A tyrosine, set on a helix among leucines and glutamines, marked the binding site on NusB, a transcription antitermination protein from Burkholderiales. The binder was a 69-residue minibinder that faced this site with two helices. All structures and binding effects described here were computed rather than measured, and they may be mistaken.

Target sequence: MSQKSARRRAREYALQGLYQWLLSQEESGVVNAHIRSTVGFEKADSGHFDLLLSGAINQAETLRELFGPFIDRPVTELSPVEHAILLFATYELVNCAEIPYKVVINEAVEVAKQFGGTDGFKYVNGVLDQVAAQVRPLEFRK

Starting binder sequence: SSEEERRRRELAEAKERAGREHMRTVKSKRGKGKLSHELLFRLNQLFFRMKEAEQMEELLRVLEEYRRQ

The two are predicted to dock like this:
Amino acid sequence: MSQKSARRRAREYALQGLYQWLLSQEESGVVNAHIRSTVGFEKADSGHFDLLLSGAINQAETLRELFGPFIDRPVTELSPVEHAILLFATYELVNCAEIPYKVVINEAVEVAKQFGGTDGFKYVNGVLDQVAAQVRPLEFRK
Amino acid sequence: SSEEERRRRELAEAKERAGREHMRTVKSKRGKGKLSHELLFRLNQLFFRMKEAEQMEELLRVLEEYRRQ
């Protein structure tokens, strides 16, 4: 029997927070407080959640510029789930060098499988592979 | 298994429909100055907790009704 890690839970909550932010345009602190009130949040890595949520919100335009060359439609036409995943995963690729890029991508794909639409995880995988090659060229090489 | 794969596809399709309706509802309510941030938060929680396509279709109906008000 396997248990979901506290860090994976943090990414799932970061998705939910970013989804809310994309729809509501509330300030990050308001979104943070809402997500933290969720039953079960205590099982998550709250520090990693804080990092991903505030980091992706504060750097959203820069992050969009990093993955933008690799998406097949305007960023405004991405589903909110895909958009949120691309934001936090691109943030992790750029800012969390201690996390191997393959782990970042795998975790993003798993979140996309759980919460995304039809074949969204394949789309996320393809985009993030290209981002990783660009922002982590030495690690991306085999 | 083929049954597990079918359920997963059905849920993913329902999520796509509900997500589009969620976006339409938010846009409609914001345009009318009627967007309740508390209700939006509750609807977001429901969206991420639903694990079956039938539950997601029910959420879709709730969103459609809310949008029409």

The first variant, Leu40Ile, was computed to bind about as well as the starting design, which remained the working design. On the binder's second helix, Leu40 had rested against the target's Leu23 and Ser24. Isoleucine, which branches closer to the backbone, reached only Ser24, so the contact with Leu23 appeared dispensable at this position.

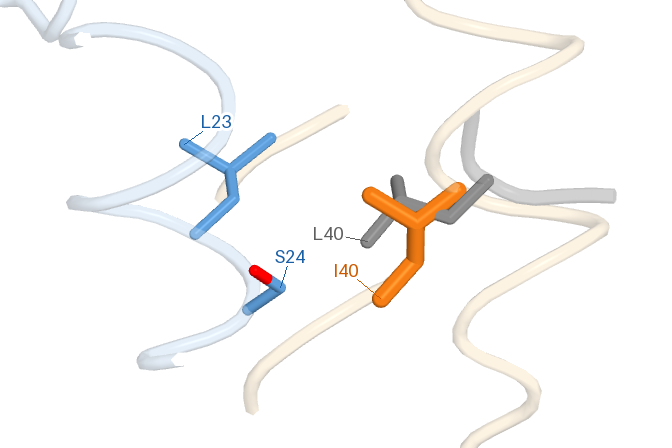
Leu40Ile beside target Leu23 and Ser24, with the old side chain gray, the new one orange and target residues blue. Only one of the repeated predictions is pictured each time, with dashes for its possible hydrogen bonds; the text counts only contacts that most of the models share.

Phe41Gly was computed to be unfavorable and was dropped. The neighboring Phe41 had packed against the target's His34, and without it the binder could not be placed reliably. Glycine probably cost both that packing and some helix stability.

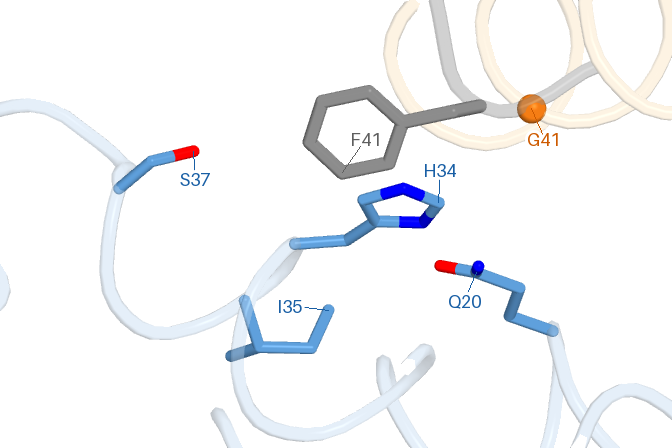
Phe41Gly with target Gln20, His34, Ile35 and Ser37.

A variant combining Glu16Asp and Phe48Tyr was expected to be a much weaker binder, and its position on the target was uncertain. Glu16, on the first helix, had lain against the target's Gly117 and hydrogen-bonded to the backbone of Thr118. Phe48, on the second, had nestled among the target's Leu15, Gln16, Tyr19 and Phe115. Either the shorter acid or the added ring hydroxyl could have been responsible.

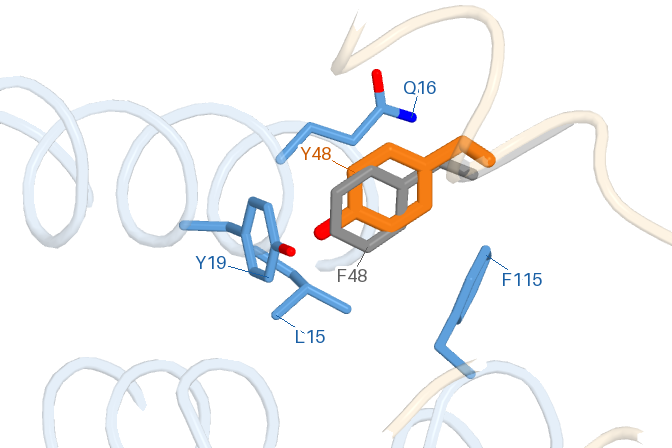
Phe48Tyr among target Leu15, Gln16, Tyr19 and Phe115.

With Arg30Ala, predicted binding weakened and no dependable pose emerged. Arg30, on the first helix, had donated a hydrogen bond to the backbone of the target's Leu23. A methyl side chain can neither reach so far nor make that bond.

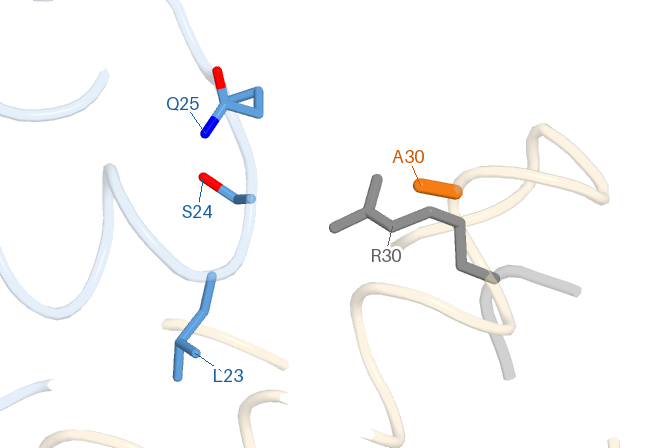
Arg30Ala near target Leu23, Ser24 and Gln25.

His22Ile and Phe48Gly together were computed to be strongly unfavorable, leaving the binding mode unresolved. His22, on the first helix, had hydrogen-bonded to the target's Tyr19 and packed against it and Leu23. Isoleucine could not supply that bond, and glycine removed the ring at binder position 48. Both edits thus took a partner from Tyr19, and their costs could not be separated.

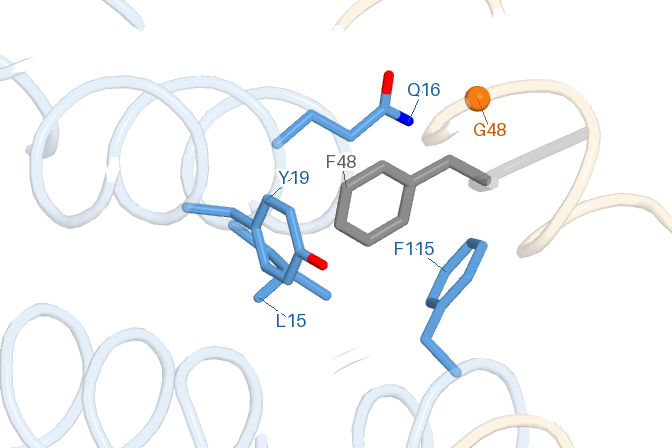
Phe48Gly, laid onto the earlier design's pose, with target Leu15, Gln16, Tyr19 and Phe115.

Phe48Leu alone gave a binder expected to be much weaker, again without a trustworthy pose. Leucine is hydrophobic too, so nonpolar character was evidently not enough. The pocket lined by the target's Tyr19 and Phe115 seemed to need the size and flat face of phenylalanine.

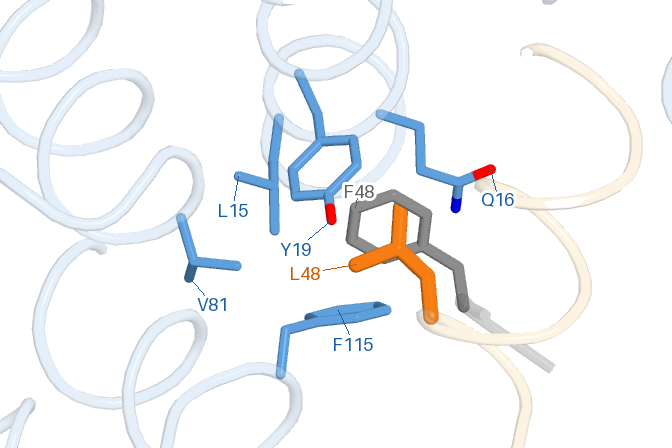
Phe48Leu with target Leu15, Gln16, Tyr19, Val81 and Phe115.

Pairing Ala12Arg with Arg30Tyr left predicted binding essentially unchanged, and neither edit was kept. Ala12, on the first helix, had touched the target's Gly117, whereas arginine found no lasting partner. Tyr30 replaced the backbone hydrogen bond with packing against the target's Leu23 and Ser24, which may have compensated. Nearby, the binder's Met23 gained contact with target Tyr19, while its His22 lost contact with target Leu23.

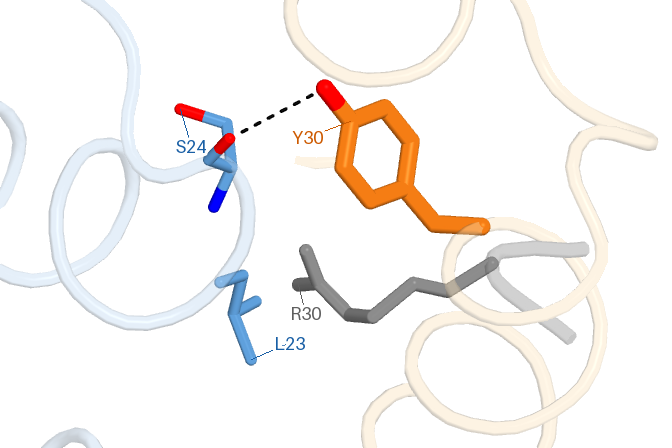
Arg30Tyr beside target Leu23 and Ser24, with the old binder laid onto the new pose.

The combination of Phe41Tyr and Phe48Gln was computed to be highly unfavorable, and the complex could not be modelled with confidence. The first edit added a hydroxyl to the ring that had met the target's His34, and the second put a polar amide where a ring had filled a largely nonpolar pocket. Given the leucine result, the loss of Phe48 was the likelier cause, although neither edit was tested alone.

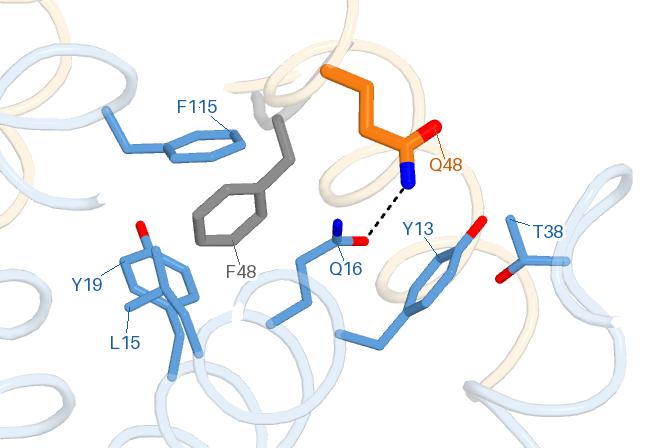
Phe48Gln with target Tyr13, Leu15, Gln16, Tyr19, Thr38 and Phe115.

Arg30Gln was computed to be roughly neutral, so the working design kept its arginine. Glutamine made the same hydrogen bond to the backbone of the target's Leu23. Taken with alanine and tyrosine, this suggested that the position needed enough length to engage Leu23, but no positive charge.

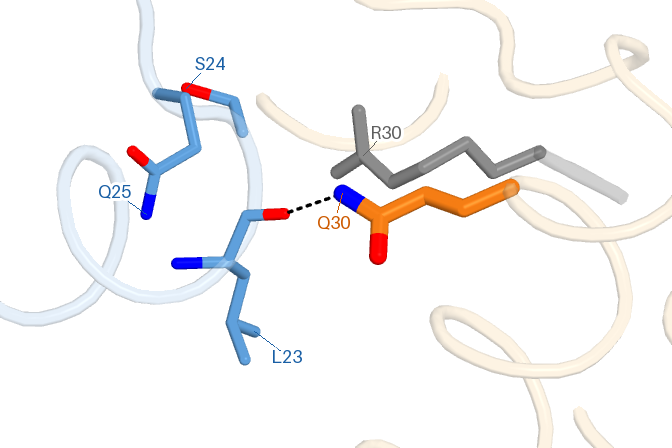
Arg30Gln near target Leu23, Ser24 and Gln25.

The variant carrying His37Arg and Phe41His was expected to be a stronger binder, and it became the working design. His37, on the second helix, had touched the target's Ser24 and Glu26 and hydrogen-bonded to the latter. Arginine gave up Ser24 but formed a salt bridge with Glu26. One turn along, His41 still packed against the target's His34, and it added packing on Gln20 and hydrogen bonds to Gln20 and Glu26. A cation and a polar ring plausibly suited this polar, acidic patch.

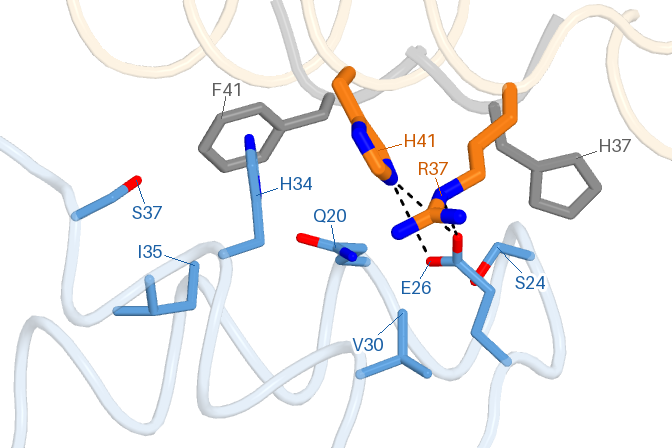
His37Arg and Phe41His with target Gln20, Ser24, Glu26, Val30, His34, Ile35 and Ser37.

The reversal His41Phe was computed to be unfavorable, and histidine stayed. Phenylalanine packed against the target's Gln20 and His34 but could make neither hydrogen bond, and the binder's Arg37 lost its salt bridge to target Glu26. This variant isolated a contribution from His41, whose ring nitrogens may also have helped hold Glu26 in place for the arginine.

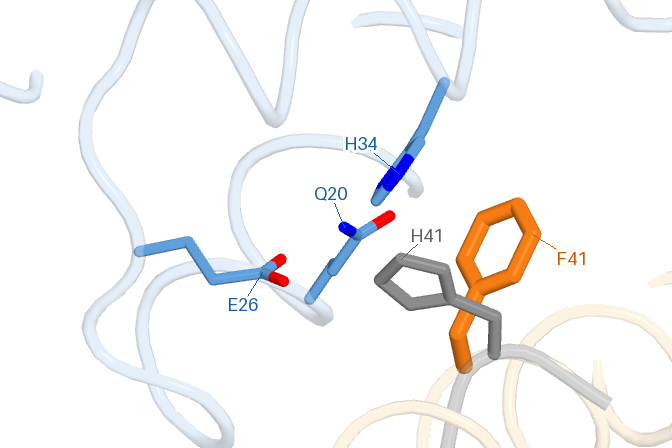
His41Phe with target Gln20, Glu26 and His34.

Lys15Phe produced a binder expected to be weaker and was set aside. Lys15, on the first helix, had hydrogen-bonded to the backbone of the target's Gln114. The ring packed against target Tyr19 instead, and the pose shifted. The binder's His22 lost its hold on Tyr19, and its Ala12 left target Gly117. New contacts with the target's Thr118, Val81 and Leu23 apparently did not make up for these losses.

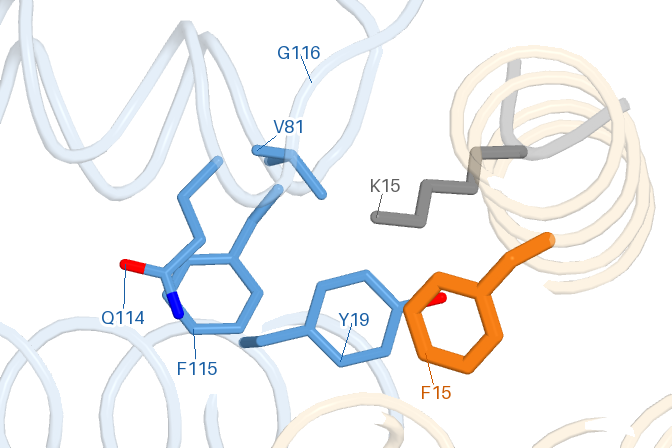
Lys15Phe with target Tyr19, Val81, Gln114, Phe115 and Gly116.

Glu13Ala was computed to be favorable and joined Arg37 and His41 in the working design. Glu13, on the first helix, had only grazed the target's Thr118, whereas Ala13 hydrogen-bonded to it through its own backbone. A small, helix-favoring side chain may have let the main chain settle closer to this target loop.

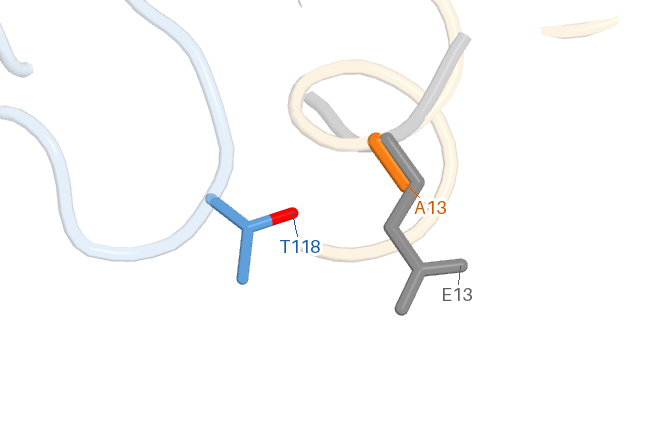
Glu13Ala beside target Thr118.

Arg20Lys made little difference to predicted binding and was not adopted. Arg20, on the first helix, had hydrogen-bonded to the backbone of the target's Glu77 and packed against Ser79, while lying near the like-charged Arg73. Lysine lost both contacts and remained close to that positive charge. The binder's Glu16 gained a hydrogen bond to target Thr118, perhaps offsetting the loss.

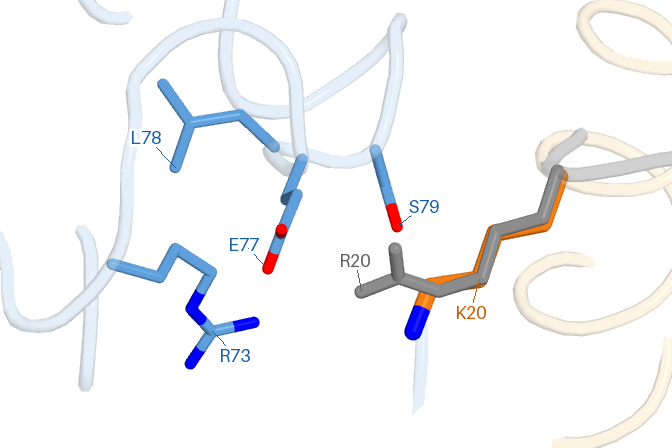
Arg20Lys with target Arg73, Glu77, Leu78 and Ser79.

Ala12Met was computed to be very unfavorable and was discarded. Methionine kept the contact with the target's Gly117 and added one with Thr118, so the contacts did not explain the result. Nor was size alone a sufficient explanation, since arginine had been tolerated here in an earlier, paired variant.

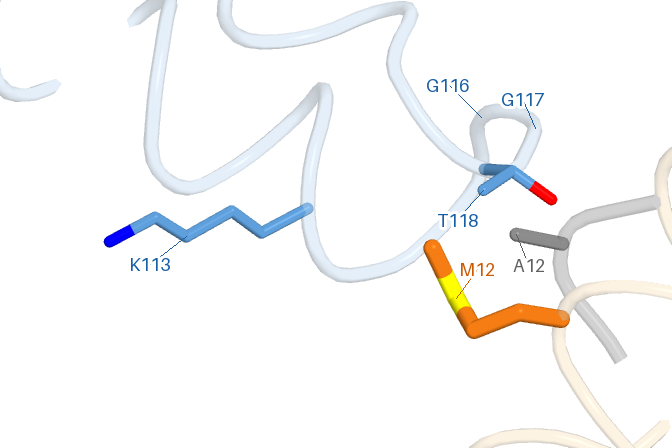
Ala12Met with target Lys113, Gly116, Gly117 and Thr118.

Expected binding stayed about level with Lys27Arg, and the working design was unchanged. Lys27, on the first helix, had just brushed the target's Thr76, and arginine made no persistent contact. Exchanging one cation for another at the rim of the interface seemed to matter little.

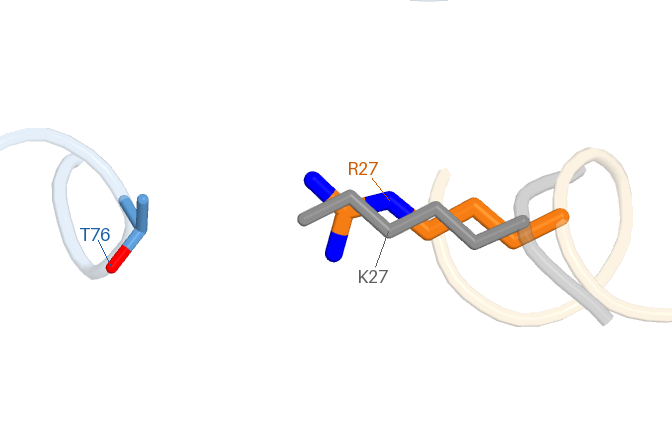
Lys27Arg near target Thr76.

Gln55Asp gave a binder expected to be much stronger, and the edit was kept. Neither side chain, in a loop after the second helix, made steady contact with the target, but the interface changed elsewhere. The binder's Lys51 packed against target Phe115 and hydrogen-bonded through its backbone to Gln114, and Glu16 gained a hydrogen bond to target Thr118. Meanwhile the binder's Ala12, Ala13 and Lys15 lost their respective contacts with target Gly117, Thr118 and Gln114. The effect was presumably indirect, with aspartate perhaps altering how the end of the helix sat.

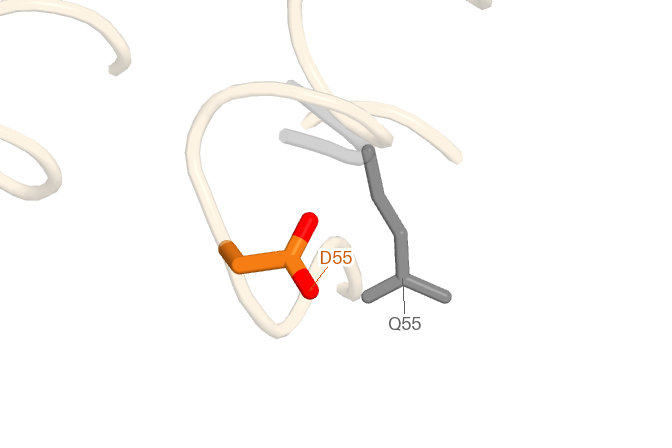
Gln55Asp, with the old binder laid onto the new pose and no target residue close enough to be drawn.

This variant was the best overall. It carried Glu13Ala, His37Arg, Phe41His and Gln55Asp, had a confidently modelled interface, and was expected to be a far stronger binder than the starting design.

Final binder sequence: SSEEERRRRELAAAKERAGREHMRTVKSKRGKGKLSRELLHRLNQLFFRMKEAEDMEELLRVLEEYRRQ

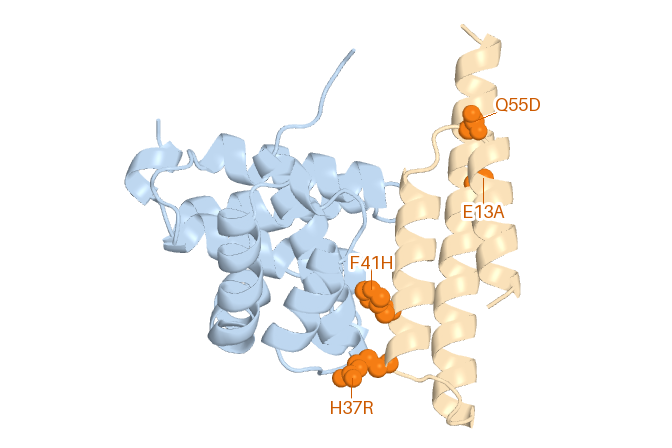
The final complex, with the target pale blue, the binder pale orange and the side chains that differ from the start as orange spheres.

The predictions favored a binder built around the target's Tyr19, with Phe48 filling the pocket it formed with Leu15, Gln16 and Phe115. The binder's Asn44 and Phe47 also packed against that tyrosine, and His22 hydrogen-bonded to it. At the polar patch, the preferred pair was Arg37, opposite target Glu26, and His41, a hydrogen-bonding ring against target Gln20 and His34. Binder position 30 called for a side chain long enough to engage target Leu23, while position 40 accepted leucine or isoleucine. The target's stretch from Gln114 to Thr118 was held by the binder's Glu16 and Lys51, and alanine at binder position 13 and aspartate at 55 were favored even without direct contacts in the final model.

The predictions argued most consistently against replacing Phe48, since every variant that did so fared much worse, although only leucine was tested alone. They also disfavored glycine or phenylalanine at binder position 41, alanine at 30, phenylalanine at 15 and methionine at 12, where even an added contact came with much weaker computed binding.